Editing an antibody Fv against a bacterial enoyl-CoA hydratase/isomerase

The target is an enoyl-CoA hydratase/isomerase family protein from a Pseudomonadales bacterium.

Target sequence: MPSRRRTGCRVSRPSGGPPTRPPVVAALERYAINGGAALALAADLLVAGETAFLQVGEVKQGMAAPYNMAWLRLRHSESTAAQLTLTGRRFPGSELTSLGIAYEAVSDDHVVTAARELVEELAAYPDGALARLKTLLRAYHDIPAADWFDRATRHPGPRVKPRAVV

Starting Fv, numbered sequentially along each chain: VH: EVQLVQSGPELKKPGASVKVSCKASGYTFTKDNVNWVRQAPGQGLEWMGWIFPRTAETTYADDFKGRFVFSLDTSVSTAYLQISSLKAEDTAVYYCERLTVDSNWGQGTLVTVSS VL: DIQVTQSPSSLSASVGDRVTITCITSTDIEERLNWYQQKPGKVPKLLISGASTLQPGVPSRFSGSGSGTDFTLTISSLQPEDVATYYCLQYYSSVKTFGQGTKVEIK

Backbone model:
Amino acid sequence: MPSRRRTGCRVSRPSGGPPTRPPVVAALERYAINGGAALALAADLLVAGETAFLQVGEVKQGMAAPYNMAWLRLRHSESTAAQLTLTGRRFPGSELTSLGIAYEAVSDDHVVTAARELVEELAAYPDGALARLKTLLRAYHDIPAADWFDRATRHPGPRVKPRAVV
Amino acid sequence: EVQLVQSGPELKKPGASVKVSCKASGYTFTKDNVNWVRQAPGQGLEWMGWIFPRTAETTYADDFKGRFVFSLDTSVSTAYLQISSLKAEDTAVYYCERLTVDSNWGQGTLVTVSS
Amino acid sequence: DIQVTQSPSSLSASVGDRVTITCITSTDIEERLNWYQQKPGKVPKLLISGASTLQPGVPSRFSGSGSGTDFTLTISSLQPEDVATYYCLQYYSSVKTFGQGTKVEIK
Repeated sequence: MPSRRRTGCRVSRPSGGPPTRPPVVAALERYAINGGAALALAADLLVAGETAFLQVGEVKQGMAAPYNMAWLRLRHSESTAAQLTLTGRRFPGSELTSLGIAYEAVSDDHVVTAARELVEELAAYPDGALARLKTLLRAYHDIPAADWFDRATRHPGPRVKPRAVV
Repeated sequence: EVQLVQSGPELKKPGASVKVSCKASGYTFTKDNVNWVRQAPGQGLEWMGWIFPRTAETTYADDFKGRFVFSLDTSVSTAYLQISSLKAEDTAVYYCERLTVDSNWGQGTLVTVSS
Repeated sequence: DIQVTQSPSSLSASVGDRVTITCITSTDIEERLNWYQQKPGKVPKLLISGASTLQPGVPSRFSGSGSGTDFTLTISSLQPEDVATYYCLQYYSSVKTFGQGTKVEIK
């Protein structure tokens, strides 16, 4: 079931779905800014309020937004990612649908309702179908998603422990 | 072009009922609330409530719980306001309105209740 | 329900004057406040959404500011065509609330 966190953005997944790869639906009711925007951008499907907004505004503070950039480039064109990250401006739900970031924009009063209906619809599909589709959505990337995030964060990550068994 | 077109003025006696229509065009009717707003002669705007065309969910302001009923016909993209047991103090202009960044108002429907 | 107190209820000013209208809400509504203009005999018109976003076609002398509980509509240089009643509306909650209105007249 959906739960609300301090960012004004809720994340939920279909109940009863496969435990490893259920679709993630986010409800952007009010706003998601900077680090909080990552929750909205990480969702497989985003439902946004028409006046709710998303802002990747780290550029205004002289900072990079590596996690937001990784999500944007994993799922969207470089042009779309540039619009959010280089401008640092607010994008309301109506513009997010035009950019392909939001699946749907509805009246702000009904974002949770629309997201819940979507989750219930997805949960009604045959077991395993959505997980297989989600796997295919990832299958044609040039590099694995984890490597993508490592590149975006420029993290000099911890030493990876060797594994003798696959 | 987004338009909200309301039915014409009504003259009613106390105790009667009236049904005001609001036909929407130029946008996806099921995406936005239809709000109803009352303005009595010489008075300010009063928000009455909304109806959500996708689910038919309603919310009413406290002063409008009871005799005021919102309804829909989504096949013709039309919202309705029904007022039962009309009183003289129900005399007002009734607006439908799409509360979005692009705000659109109907032209208003004058309902006059007099003996 | 969120209460909205709009002041003043009326004002009279000269052409060219700076006019300020305020709305104070009973709880924090973030920036979810609209300003409307209603000229005599006309339907209301949205001027400003989200506390500060000027609508297309609205003259730049209109501006909005504030967040939280205190909001202001400013007309930097009052013009004769600005004679109207101005309303704020909070849309933070499912139950929306108009301010009482401010009637603006020219001296």

Every structure and binding outcome here is a computer prediction, not a measurement.

The first design changes VH Trp50 to Phe, VH Thr55 to Val and VL Tyr92 to Met. Trp50 rests against target Asp109 and His110, Thr55 grazes target Glu117, and Tyr92 lies against target Arg30 and hydrogen-bonds to it. With these edits, the target is predicted to find the Fv a far looser partner. No reliable pose emerges to show which edit is responsible. The starting Fv remains the incumbent, the best design so far and the base for the next edits.

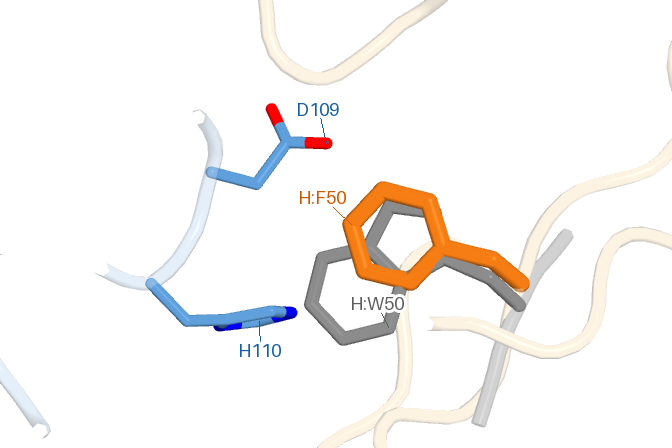
VH Trp50 to Phe beside target Asp109 and His110, with the old side chain gray, the new one orange and target residues blue. Here and below, any dashes link polar atoms that lie close in one sampled model; a bond that most other predictions lack is treated as absent in the text.

The second design changes VH Lys31 to Gln, VH Glu57 to Phe and VL Glu31 to Tyr. Lys31 shares a backbone hydrogen bond with target Ser107, Glu57 brushes target His110, and Glu31 forms a salt bridge with target Arg90. The predicted verdict for binding is severe impairment. The pose is uncertain, though giving up the salt bridge is one plausible cost.

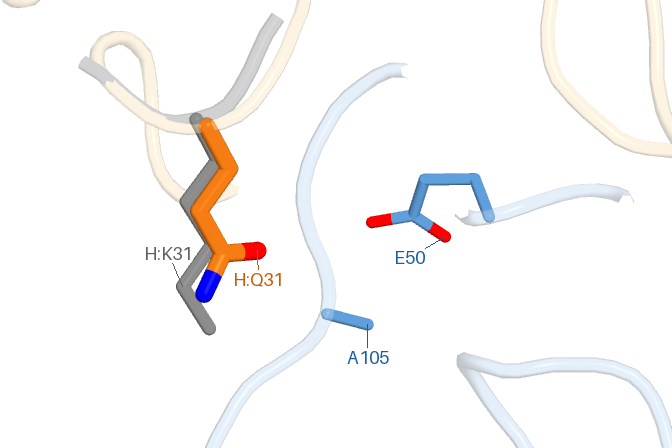
VH Lys31 to Gln, near target Glu50 and Ala105.

Next come VH Phe52 to Val, VL Arg32 to Gln and VL Ser94 to Ala. Phe52 leans on target His110, and Ser94 skims target Asp109. Arg32 pairs with target Asp108, sits against the like-charged target Arg30, and hydrogen-bonds to target Thr51 and the backbone of target Glu29 and Arg30. These edits are expected to make the binder far inferior to the incumbent. No dependable structure results, but both the ring and the well-connected arginine may be missed.

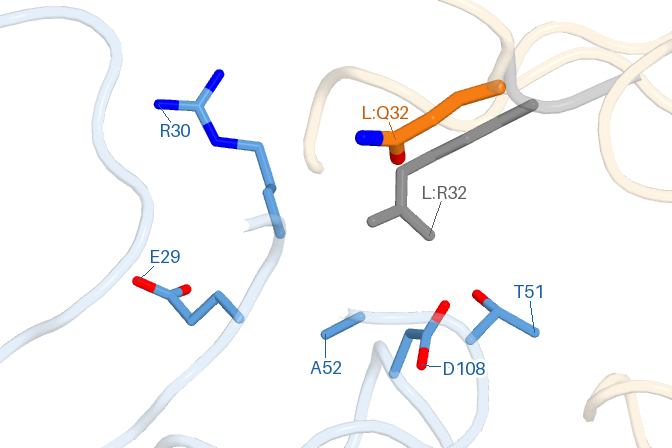
VL Arg32 to Gln among target Glu29, Arg30, Thr51, Ala52 and Asp108.

The fourth design changes VH Lys31, backbone-bonded to target Ser107, to Asn, and VH Phe52, against target His110, to Tyr. Its predicted affinity exceeds the incumbent's, and both edits carry forward. Asn31 keeps the backbone bond, adds a hydrogen bond to the backbone of target Ala105 and contacts target Val106, while Tyr52 stays on His110. Elsewhere, VH Arg54 loses its salt bridge to target Glu117, and VL Tyr92 its hydrogen bond to target Arg30. The short amide seems to suit this target strand, although neither edit is tested alone.

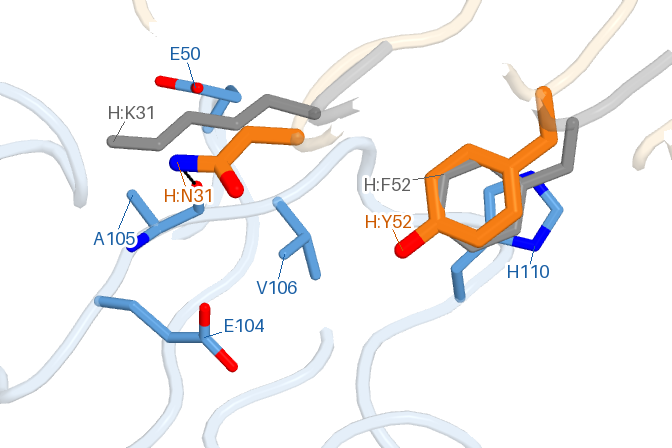
VH Lys31 to Asn and VH Phe52 to Tyr, with target Ala105, Val106 and His110.

The fifth design makes one edit, VH Tyr52 to Ile, replacing the ring that meets target His110. Much weaker binding is computed, with no trustworthy pose. A branched aliphatic side chain probably cannot replace the flat face that Phe or Tyr offers the histidine.

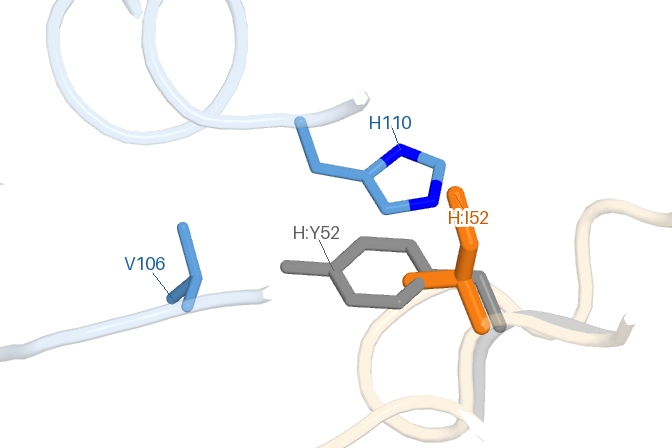
VH Tyr52 to Ile, laid onto the earlier design's pose beside target Val106 and His110.

The sixth design combines VH Tyr52 to His, VH Glu57 to Asp and VL Tyr91 to Phe. Tyr52 presses on target His110, which Glu57 only brushes, and Tyr91 just reaches target Thr51. This variant's predicted affinity is far lower than the incumbent's, and its placement is unresolved. Histidine may be too small or polar at VH 52, but the other edits could share the blame.

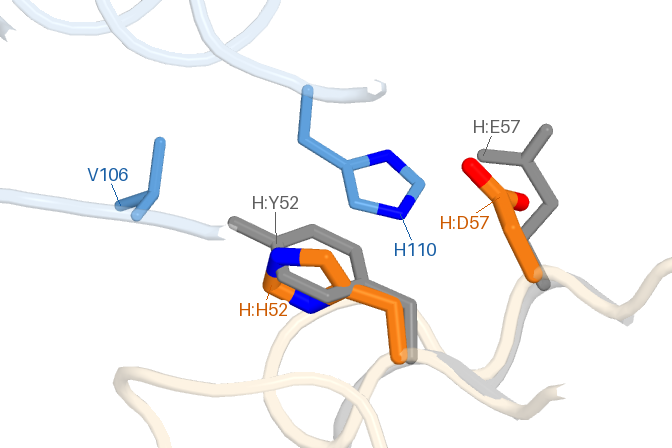
VH Tyr52 to His and VH Glu57 to Asp, overlaid on the earlier pose near target Val106 and His110.

The seventh design changes VH Asp32 to Phe. The aspartate hydrogen-bonds to the backbone of target Ser107 and lies against target Glu50, another negative charge. The target is predicted to find this Fv a tighter partner, making it the incumbent. Phe32 spreads across target Glu50, Ala105 and Val106. Removing the repulsion and adding nonpolar contact likely outweigh the lost hydrogen bond.

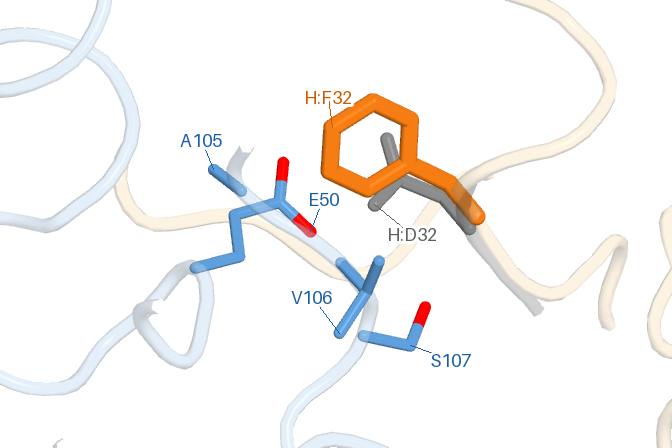
VH Asp32 to Phe, with target Glu50, Ala105, Val106 and Ser107.

The eighth design changes VH Phe32 to Glu, VH Arg54 to Trp and VL Tyr92 to Phe. Phe32 covers the patch just described, Arg54 forms a salt bridge with target Glu104, and Tyr92 currently has no stable contact. For binding, the computed verdict is a large impairment. With no credible pose, the cause is a guess: an acid returns beside target Glu50 just as a favorable charge pair disappears.

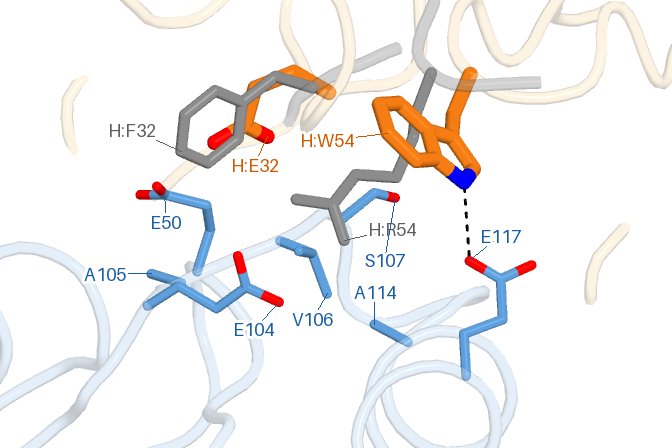
VH Phe32 to Glu and VH Arg54 to Trp, near target Glu50, Glu104, Val106 and Glu117.

Then come VH Tyr52 to Gln, VH Glu57 to Gly and VL Lys96 to Gln. Tyr52 and, faintly, Glu57 touch target His110, while Lys96 forms a salt bridge with target Asp109. In predicted binding, the result is far inferior to the incumbent. The complex cannot be modelled with confidence, but losing the ring, the lysine's charge or both could account for it.

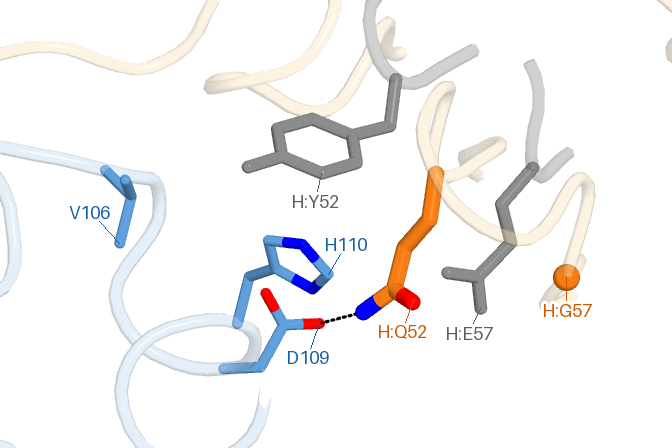
VH Tyr52 to Gln and VH Glu57 to Gly, beside target Val106, Asp109 and His110.

The tenth design changes VH Asn31 to Ile and VH Asn33 to Gly. Asn31 engages target Ala105, Val106 and Ser107, and Asn33 hydrogen-bonds to target Ser107, Asp109 and His110. The modelled affinity trails the incumbent's by a wide margin, and no clear pose appears. Neither new residue has a side chain that can hydrogen-bond, which probably undoes this polar network.

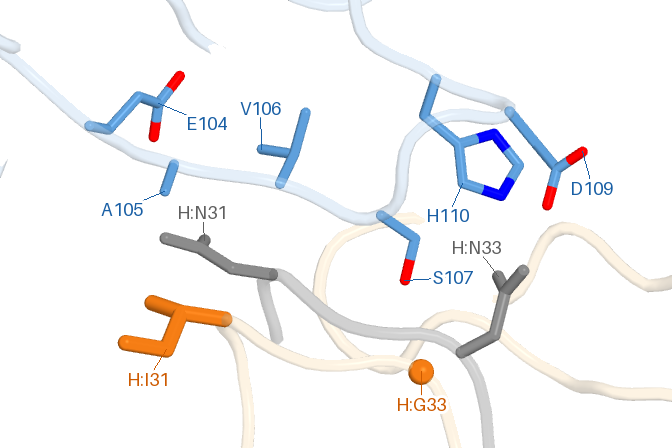
VH Asn33 to Gly and VH Asn31 to Ile, placed on the earlier pose along target Ala105, Val106, Ser107, Asp109 and His110.

The eleventh design changes VH Thr55 to Ser, VH Leu99 to Gly and VH Val101 to Leu. Thr55 and Leu99 lightly touch target Glu117 and Glu50 respectively, and Val101 sits on target Thr51 and Pro92. Tighter binding is computed, so all three edits carry forward. Leu101 keeps valine's partners, Gly99 still grazes Glu50, and Ser55 makes no lasting contact.

Nearby, VH Thr100 shifts its packing from target Glu50 to Thr51 and gains a backbone hydrogen bond to Glu50. Glycine may let CDR-H3 settle differently, or leucine may fill the space better, but their effects cannot be separated. The gain comes even though VH Asp102 approaches target Glu50 and salt bridges vanish from VH Arg98 to target Glu50 and from VL Glu30 to target Arg30.

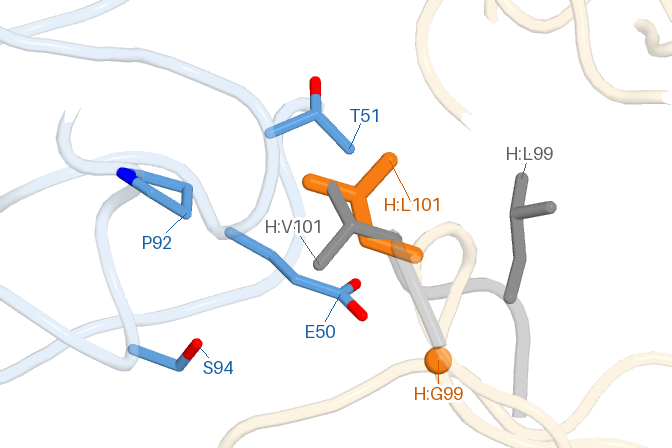
VH Val101 to Leu and VH Leu99 to Gly, with target Glu50, Thr51 and Pro92.

The twelfth design changes VH Phe32 to Ile, VH Leu101 to Phe and VL Tyr91 to Trp. Phe32 covers target Glu50, Ala105 and Val106, Leu101 meets target Thr51 and Pro92, and Tyr91 now also rests on Thr51. Predicted affinity is lower than the incumbent's. Both enlarged residues keep their partners, but Ile32 reaches only Val106, so reduced coverage there is a likely contributor.

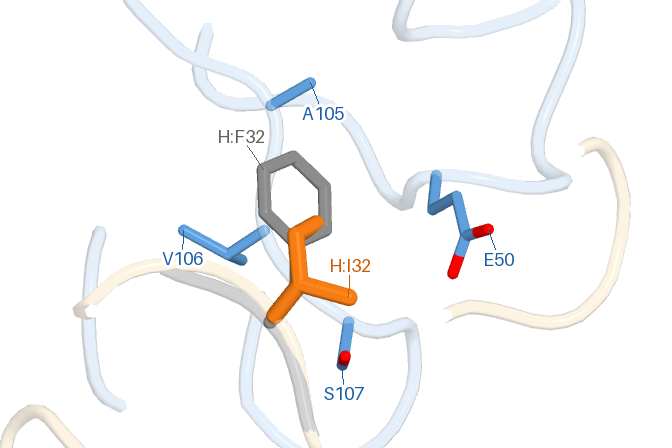
VH Phe32 to Ile, beside target Glu50, Ala105, Val106 and Ser107.

Another design changes VH Phe32 to Trp, VH Tyr52 to Leu and VL Tyr92 to His. Phe32 occupies the same patch, Tyr52 contacts target His110, and Tyr92 is back against target Arg30. The target is expected to find this a much looser partner. Trp32 misses target Val106, Leu52 touches target Asp109 and His110, and His92 hardly reaches Arg30. Hydrogen bonds from VH Asn31 to target Ala105 and from VH Asn33 to target Asp109 also go, suggesting that the new shapes disturb their neighbors.

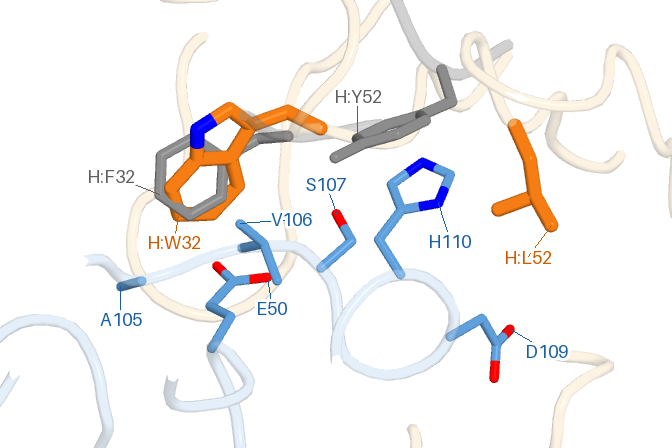
VH Phe32 to Trp and VH Tyr52 to Leu, with target Glu50, Ala105, Val106, Asp109 and His110.

The fourteenth design changes VH Arg98 to Leu, VL Glu31 to Trp and VL Tyr91 to Glu. Arg98 skims target Glu50, Glu31 pairs with target Arg90, and Tyr91 lies on target Thr51. The predicted verdict is impaired binding. Trp31 finds target Arg30, Tyr31 and Phe53, while Leu98 and Glu91 hold no consistent contact. The new packing apparently does not repay the lost salt bridge and tyrosine contact.

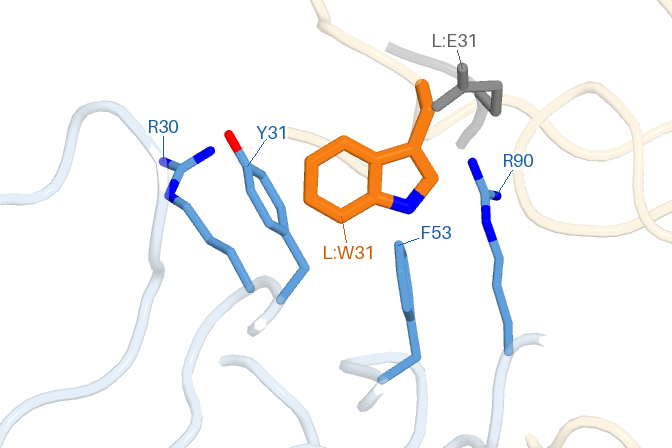
VL Glu31 to Trp among target Arg30, Tyr31, Phe53 and Arg90.

The eleventh design is the best overall, with a confidently modelled interface and far better predicted binding than the start. Its edits all lie in VH: Lys31 to Asn, Asp32 to Phe, Phe52 to Tyr, Thr55 to Ser, Leu99 to Gly and Val101 to Leu.

Final sequence: VH: EVQLVQSGPELKKPGASVKVSCKASGYTFTNFNVNWVRQAPGQGLEWMGWIYPRSAETTYADDFKGRFVFSLDTSVSTAYLQISSLKAEDTAVYYCERGTLDSNWGQGTLVTVSS VL: DIQVTQSPSSLSASVGDRVTITCITSTDIEERLNWYQQKPGKVPKLLISGASTLQPGVPSRFSGSGSGTDFTLTISSLQPEDVATYYCLQYYSSVKTFGQGTKVEIK

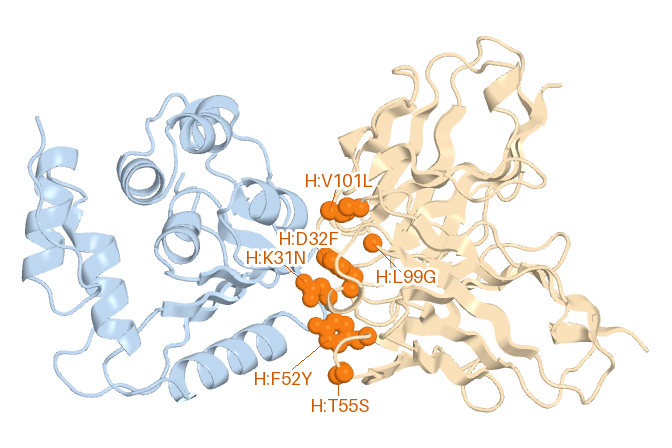
The whole final complex, with the target pale blue, the binder pale orange and side chains that differ from the start as orange spheres.

The predictions favor a binder that follows the target's strand and loop from Glu104 to His110. The clearest evidence, from single edits, supports Phe at VH 32 and a six-membered aromatic ring at VH 52, against target His110. Combined edits and modelled contacts also point to hydrogen-bonding Asn at VH 31 and 33, Trp at VH 50, and a nonpolar side chain at VH 101 over target Thr51 and Pro92, with tyrosines at VL 91 and 92 for further packing.

They also favor keeping the charge pairs: VH Arg54 with target Glu104, VL Glu31 with target Arg90, and VL Arg32 with target Asp108. They argue against an acid at VH 32, against aliphatic or smaller polar residues at VH 52, and, more tentatively, against trading a salt bridge for aromatic bulk.